# Tuning a nanobody against a DUF2188 domain-containing protein

Target, a DUF2188 domain-containing protein: MSPRKTHHVAPDSQGGWNVKRGGAERVSKHFDTKKDAVDYGRQVSNNQNSELIIHGKDGRIQQSDSHGNDPCPPKDKNK

Starting nanobody (VHH): QVQLQESGGGLVQPGGSLRLSCAASGRTFDEYAMGWFRQAPGKGREFVASILSVIDRLDYTDSVKGRFTISRDNAKNTMYLQMNNLKPEDTATYYCARARSYSVATGSSEYAHWGQGTQVTVSS

Predicted complex (target, then binder):
Amino acid sequence: MSPRKTHHVAPDSQGGWNVKRGGAERVSKHFDTKKDAVDYGRQVSNNQNSELIIHGKDGRIQQSDSHGNDPCPPKDKNK
Amino acid sequence: QVQLQESGGGLVQPGGSLRLSCAASGRTFDEYAMGWFRQAPGKGREFVASILSVIDRLDYTDSVKGRFTISRDNAKNTMYLQMNNLKPEDTATYYCARARSYSVATGSSEYAHWGQGTQVTVSS
């Protein structure tokens, strides 16, 4: 069975948010805001038929990554 | 299938150092939290350290901060635990493990795949 394709949205220790393809050596793209990172992450994961994993500031997965047939921001703003 | 092999345990004097290794299978090593746990006789497994490489996240239990360093080598698909300034209370069987999900994980119930353990004994 082929490895699953994934993209990760996560905080950067130096500030901002990163989008990184699973298995890659380097971050795909860096953004100042989580919203922009999530928007880009949804676009590339849809285009590449990959799973999108959205992490909170503590590194734990946001449950709301599954709210989305819709390109809305993640639900973590209500926590 | 994930397979984990630990090595590097041994007997060391207080103040000494050891480096534990955990060889893991699969390219998705960087996407799952990998962790070290330890178990002394009569106690449950205690979280020691974890690394979630895909997001560059490290976590340590308070008692080992400043003395232990978790790291990884992507080319060898191997996780390490450098243990410095070892104390008798560090004596335990050390286990490496891989988490069930892509999340940061510091609880043993969040880990599904475990190595066989390697003994670390700190004694004069």

The site on the target combined strand residues, including Thr6, His8, Ala10, Ile53 and His55, with loops around Gly23 and from Asp58 to Ile61. In the starting model, the nanobody's CDR1 lay near target Gly23, while binder Val54 and Ile55 (CDR2) and Tyr102 (CDR3) rested on the strands. CDR3 also hydrogen-bonded to target Gly59, Arg60 and Ile61. Residues are numbered sequentially along each chain, not by an antibody scheme.

All structures and changes in binding were computed, and none was confirmed by measurement. Each variant was made from, and compared with, the best design so far, called the reference.

## 1. R27Y+S53P+V54A

R27Y+S53P+V54A produced tighter predicted binding and became the reference. Binder Ser53 had only grazed target Lys20, whereas the Pro53 backbone hydrogen-bonded to it. The smaller Ala54 still lay against target His8, now joined by binder Ile55, and binder Asp56 settled against Lys20. Binder Glu31 left target Thr6 and replaced binder Asp30 in bonding to the target's Gly23 backbone.

Proline restricts the backbone and may have favored this CDR2 fit, but no mutation could be credited alone. Binder position 27 had no stable contact before or after.

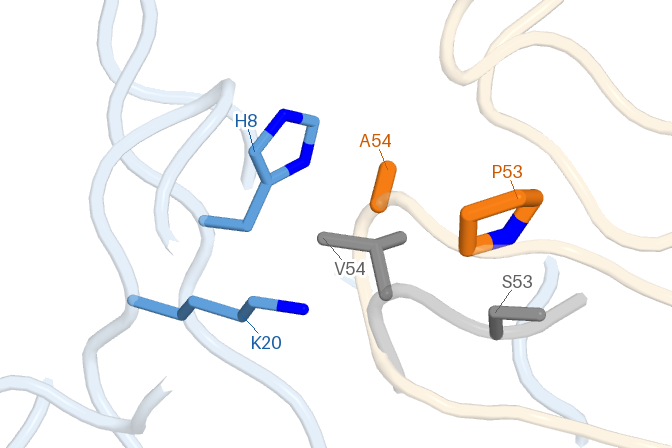
V54A and S53P beside target His8 and Lys20, with old side chains gray, new ones orange and target residues blue. In every panel, a dashed line is a polar contact in that particular model; only those that persist from model to model count as bonds in the text.

## 2. Y102Q+V104T

The Y102Q+V104T variant was predicted to perform worse than the reference and was dropped. Binder Tyr102 had covered target Thr6, His8 and Ile53, while Gln102 reached only His8, with a hydrogen bond. Binder Thr104 kept valine's contacts and added hydrogen bonds to the backbone of target Asp58 and Gly59. The new polar contacts may not have repaid the loss of a broad aromatic surface.

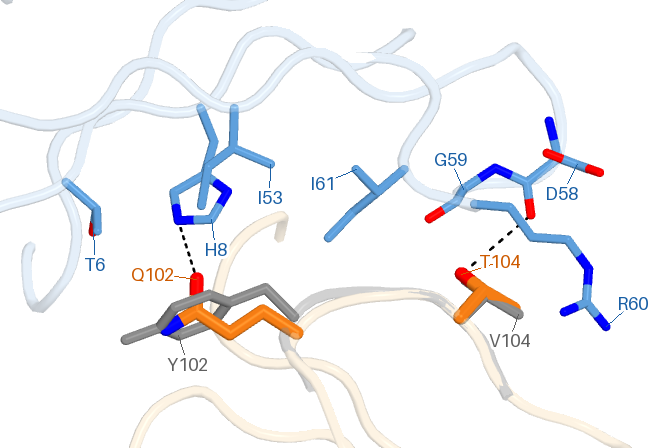
Y102Q and V104T with target Thr6, His8, Ile53 and Asp58 to Ile61.

## 3. Y27L

With Y27L, recognition of the target was expected to deteriorate, so Tyr27 stayed. Neither side chain touched the target consistently. Binder Glu31 traded its hydrogen bond with target Gly23 for bonds to Thr6 and His8, suggesting an indirect effect through CDR1.

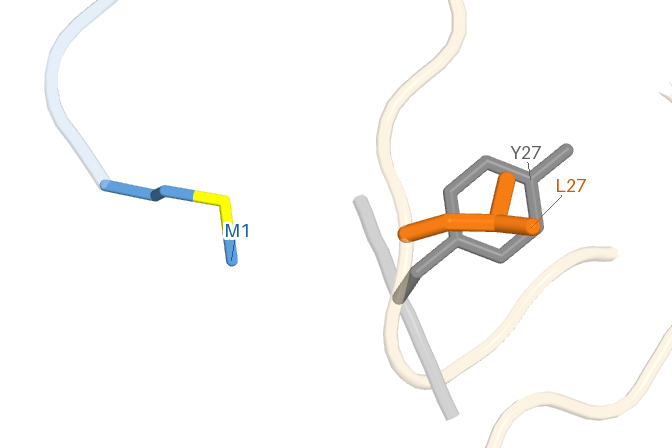
Y27L with target Met1.

## 4. T106K

In the predictions, T106K appeared roughly neutral, and it was not adopted. Binder Thr106 had hydrogen-bonded to target Arg60, while Lys106 found no lasting partner. That bond apparently contributed little.

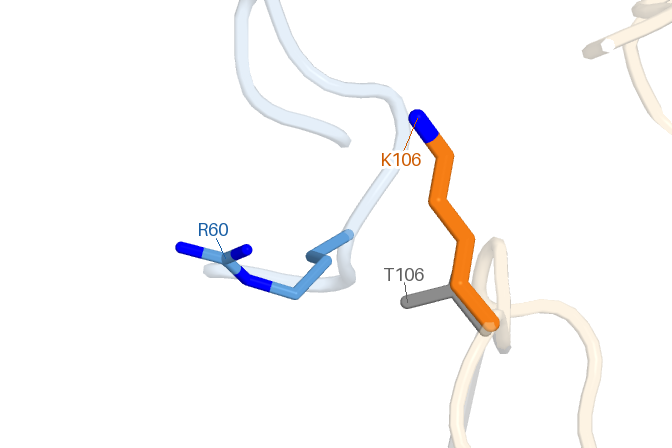
T106K with target Arg60.

## 5. L52F+I55V+V104I

Of the reference and L52F+I55V+V104I, the better predicted binder was by far the reference, which stayed. Binder Leu52 had brushed target Gly59, binder Ile55 had rested on target His8, Ala10 and His55, and binder Val104 had paired its backbone with Gly59. The variant could not be placed reliably, so its contacts were unknown and no single mutation could be blamed.

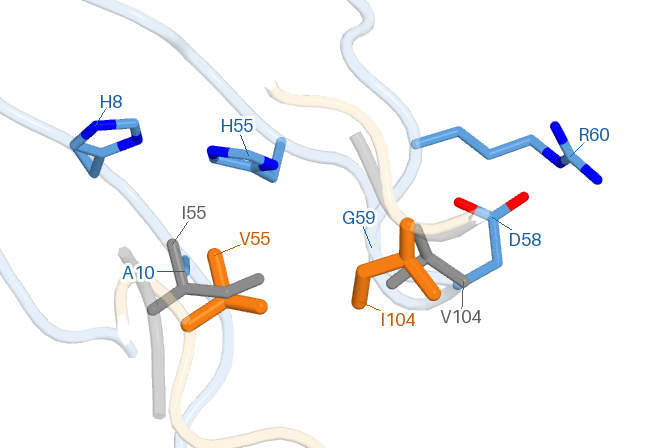
I55V and V104I with target His8, Ala10, His55 and Asp58 to Arg60.

## 6. Y27R+P53G+A54V

Y27R+P53G+A54V produced much weaker predicted binding and was discarded. Binder Gly53 lost the backbone hydrogen bond to target Lys20, and binder Asp56 lost its packing there. Val54 still met target His8, but binder Ile55 no longer did, and Arg27 made no stable contact. Much of the first variant's arrangement was undone, perhaps because flexible glycine and bulkier valine together unsettled CDR2.

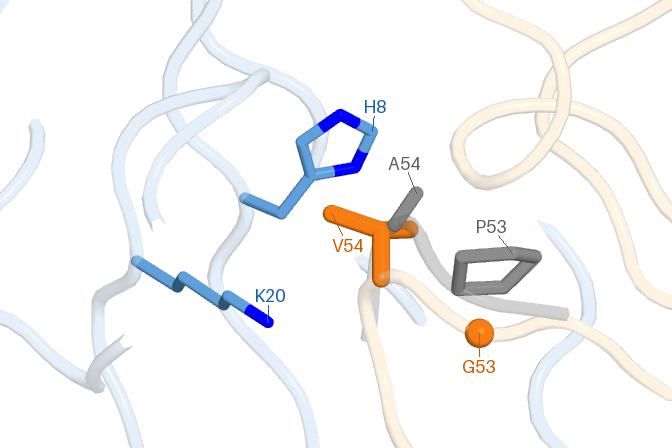
A54V and P53G with target His8 and Lys20.

## 7. S103G

The S103G variant performed far worse than the reference in the predictions and was dropped. Binder Ser103 had leaned on target Ile61 and hydrogen-bonded to its backbone, whereas Gly103 only skimmed target His55, Gly59 and Ile61. The small hydroxyl-bearing side chain probably anchored CDR3 to this loop.

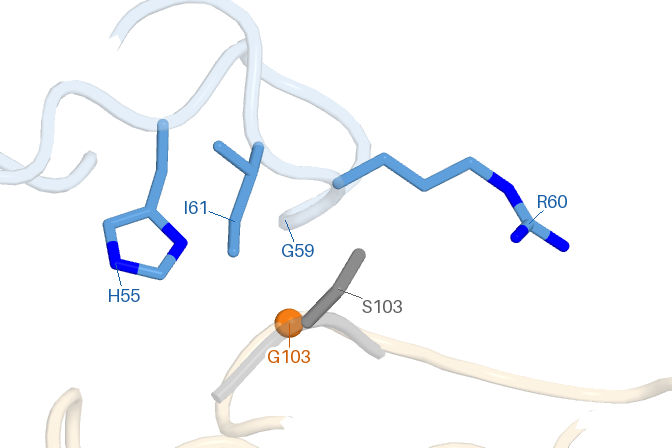
S103G with target His55, Gly59, Arg60 and Ile61.

## 8. F29N+A99S

With F29N+A99S, recognition of the target was predicted to improve, and this variant became the reference. Neither binder position 29 (CDR1) nor 99 (CDR3) held a stable target contact before or after. The contacts did not explain the gain, although an effect on loop shape was possible.

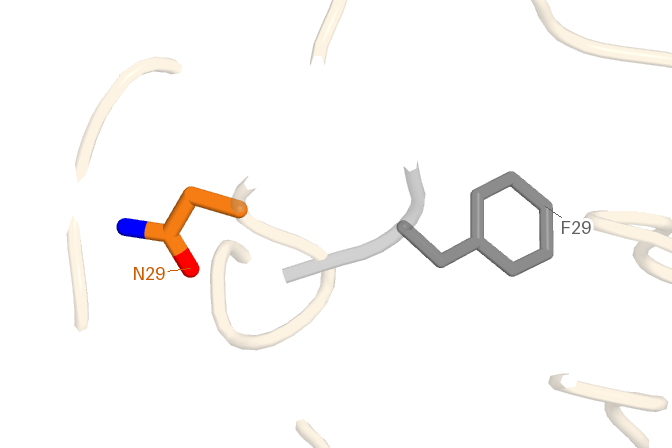
F29N, with the old binder laid onto the new pose and no target residue near enough to draw.

## 9. L58I

As modelled, L58I appeared about neutral, and Leu58 was retained. This CDR2 position stayed clear of the target with either isomer, consistent with a conservative change outside the interface.

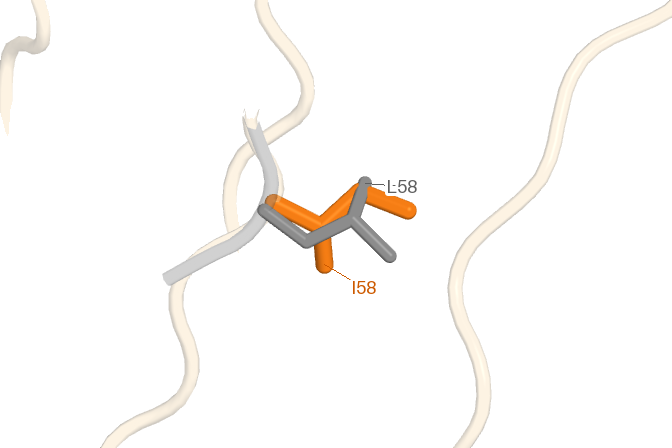
L58I, with no target residue near enough to draw.

## 10. P53W+A54V

Between the reference and P53W+A54V, the predictions strongly favored the reference, which was kept. Binder Trp53 lost proline's backbone bond to target Lys20 and only grazed target Lys20, Ala24 and Glu25. Val54 stayed on target His8, but binder Ile55 and Asp56 lost their packing against His8 and Lys20, respectively. The added bulk seemed to prevent CDR2 from seating closely.

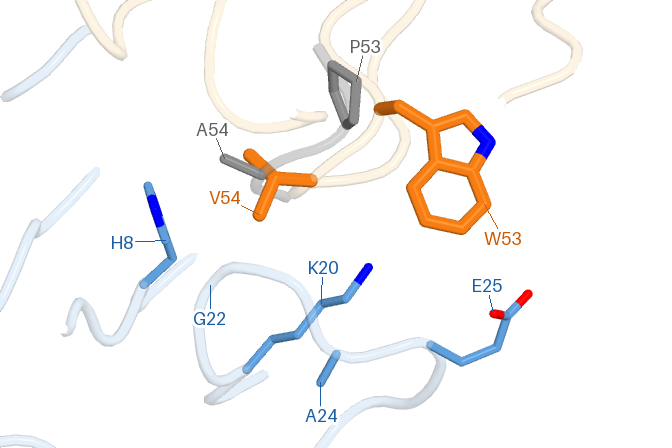
A54V and P53W with target His8, Lys20, Gly22, Ala24 and Glu25.

## 11. S103R

S103R produced much weaker computed binding and was rejected. Binder Arg103 still touched target Ile61, but it lost serine's hydrogen bond and brought a positive charge near target Arg60. The nanobody shifted, with binder Asp56 losing its packing on target Lys20 and binder Arg57 leaving target Asp58. Repulsion and bulk probably compounded the missing bond, which glycine had also lacked.

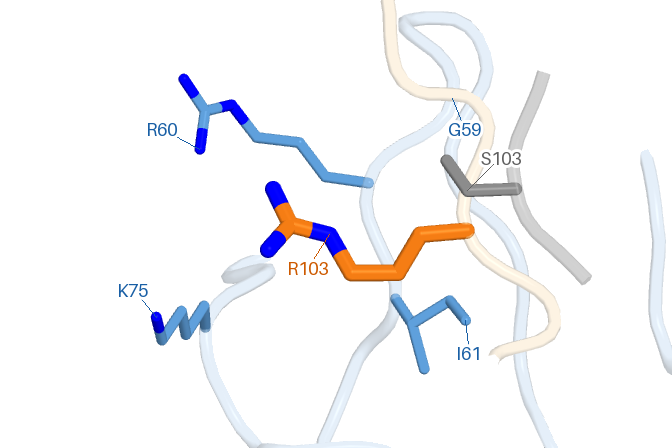
S103R with target Gly59, Arg60, Ile61 and Lys75.

## 12. A54E

The A54E variant was predicted to perform far worse than the reference, so Ala54 stayed. Binder Glu54 left target His8, formed a salt bridge with target Lys20, touched Gly22 and bonded to the Gly23 backbone. Meanwhile, binder Pro53 lost its bond to Lys20, Asp56 its packing there, and Glu31 its bond to Gly23. The glutamate seemed to compete for partners the nanobody already used.

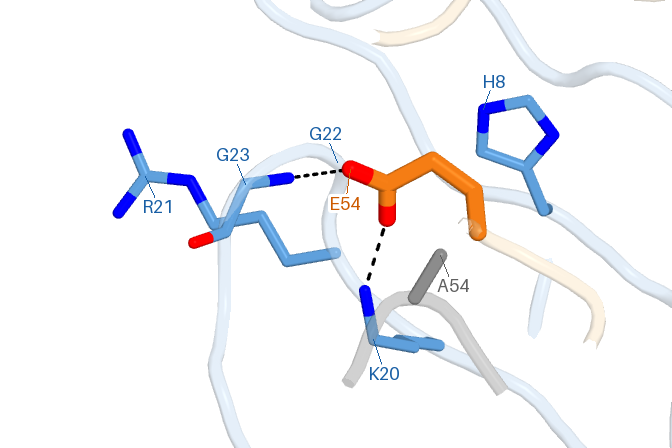
A54E with target His8 and Lys20 to Gly23.

## 13. P53F+S103A

With P53F+S103A, recognition was expected to deteriorate sharply, and the reference stood. Binder Phe53 kept the backbone bond to target Lys20, although binder Asp56 lost its packing there and binder Glu31 moved from target Gly23 to Thr6 and His8. Ala103 lay against target Arg60 and Ile61 without serine's hydrogen bond. That loss matched the earlier results at position 103, but either mutation could have contributed.

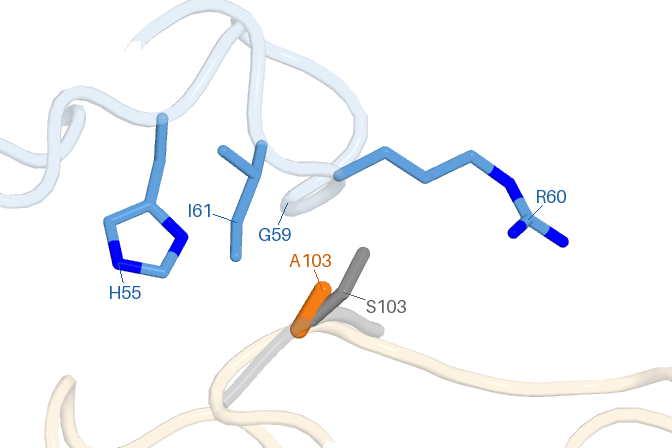
S103A with target His55, Gly59, Arg60 and Ile61.

## 14. L52A

In the predictions, L52A appeared to boost binding, and the variant became the reference. Binder Leu52 had made only glancing contact with target Gly59, and Ala52 made none that lasted. However, binder Ile55 now reached Gly59, and binder Glu31 rested against target Gly22. Trimming the leucine may have let other residues settle closer.

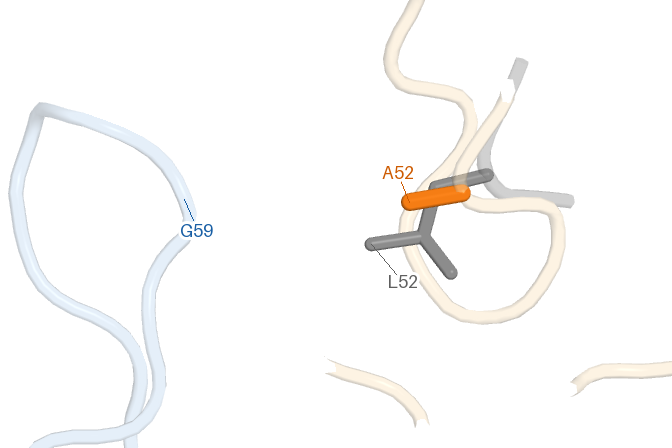
L52A with target Gly59.

## 15. A54V+R100S+S103G

Of the reference and A54V+R100S+S103G, the reference was much the better predicted binder and was retained. Binder Gly103 again lost the bond to target Ile61. Val54 stayed on target His8 and took over the backbone bond to target Lys20 from Pro53, while binder Ile55 and Asp56 lost their packing on those residues. Binder position 100 had no stable contact either way. S103G had been costly alone and could account for much of the decline.

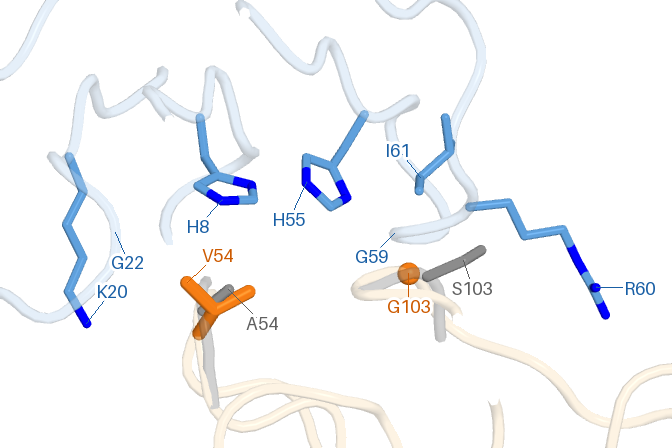
S103G and A54V with target residues including His8, Lys20 and Ile61.

## 16. D56I

D56I produced far weaker predicted binding and was discarded. Binder Asp56 had lain against target Lys20 and formed a salt bridge with it, which isoleucine cannot do. Losing that charge pair was a plausible cause, but the variant gave no dependable model of the complex.

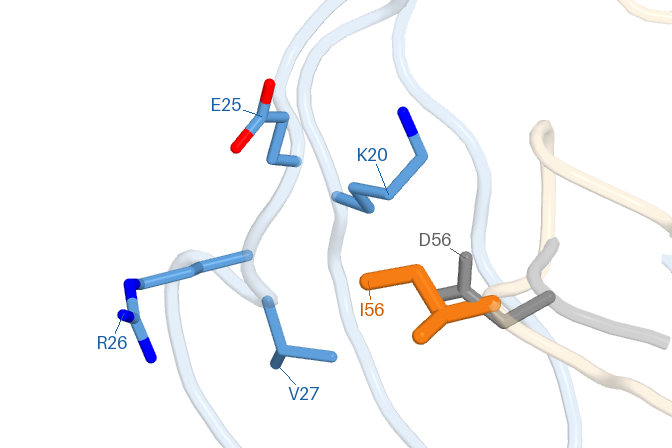
D56I with target Lys20, Glu25, Arg26 and Val27.

## 17. E31R+I55M

The E31R+I55M variant was computed to perform far worse than the reference and was dropped. Binder Glu31 had engaged target Gly22 and Gly23, while binder Ile55 had fitted against target His8, Ala10, His55 and Gly59. The variant's placement was uncertain, so the charge reversal, the reshaped hydrophobic side chain or both could have been responsible.

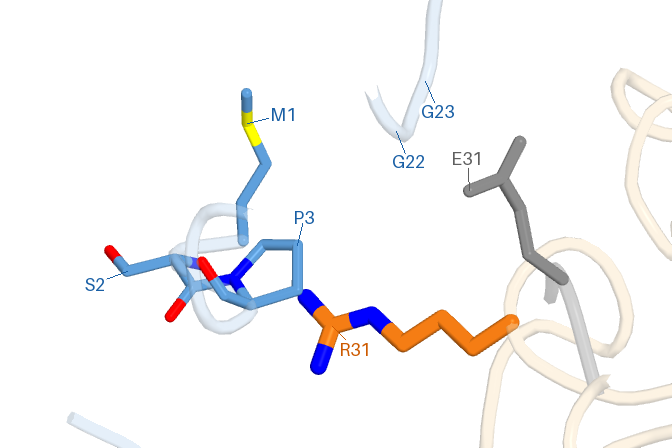
E31R, laid onto the earlier design's pose, with target Met1 to Pro3, Gly22 and Gly23.

## 18. N29F

With N29F, recognition was predicted to deteriorate greatly, so Asn29 stayed. Binder Asn29 had only brushed target Pro3, and the variant yielded no reliable placement, leaving the loss unexplained by contacts. Phe29 had been compatible with a defined complex in earlier designs, so its cost may have depended on the accompanying Ser99 or Ala52.

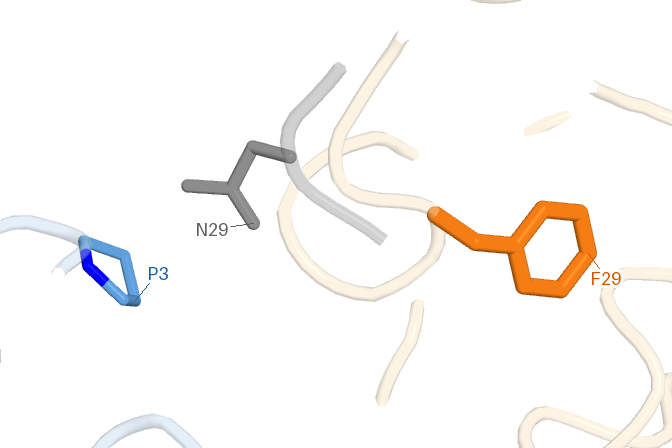
N29F, laid onto the earlier design's pose, with target Pro3.

## The resulting design

The best design was variant 14, carrying R27Y+F29N+L52A+S53P+V54A+A99S. It was predicted to bind far better than the starting nanobody, with a confidently modelled interface.

Its sequence: QVQLQESGGGLVQPGGSLRLSCAASGYTNDEYAMGWFRQAPGKGREFVASIAPAIDRLDYTDSVKGRFTISRDNAKNTMYLQMNNLKPEDTATYYCARSRSYSVATGSSEYAHWGQGTQVTVSS

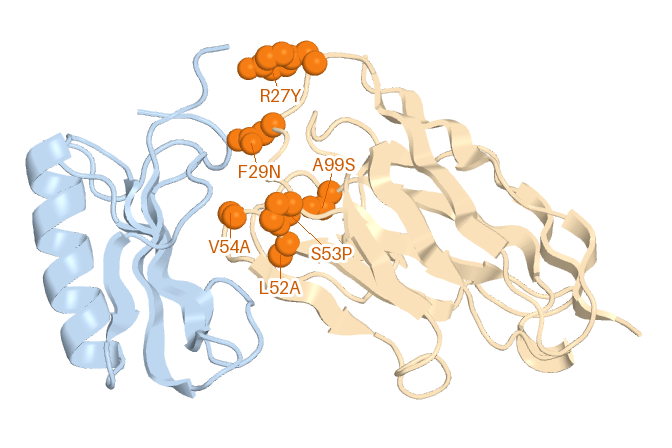
The final complex, with the target pale blue, the binder pale orange and side chains that differ from the start as orange spheres.

## What this target wants from a binder

The predictions favored a compact CDR2 against the target's strands. On the binder, that meant small Ala52 and Ala54, Pro53 presenting its backbone to target Lys20, acidic Asp56 pairing with the same lysine, and hydrophobic Ile55 covering target His8, Ala10, His55 and Gly59.

In CDR3, they favored aromatic Tyr102 across target Thr6, His8 and Ile53, small polar Ser103 bonding to the backbone of target Ile61, and Val104 pairing its backbone with target Gly59. In CDR1, the preferred design held Glu31 against target Gly22 and Gly23, and kept Tyr27 and Asn29 despite their scant contact. The evidence for binder positions 31, 53, 55, 102 and 104 came only from combined mutations, while positions 58 and 106 each tolerated the one change tried.

The predictions argued against replacing binder Ser103, removing the charge at 56, or crowding positions 52 to 54. They also gave no reward for new hydrogen bonds or salt bridges that came at the expense of existing packing.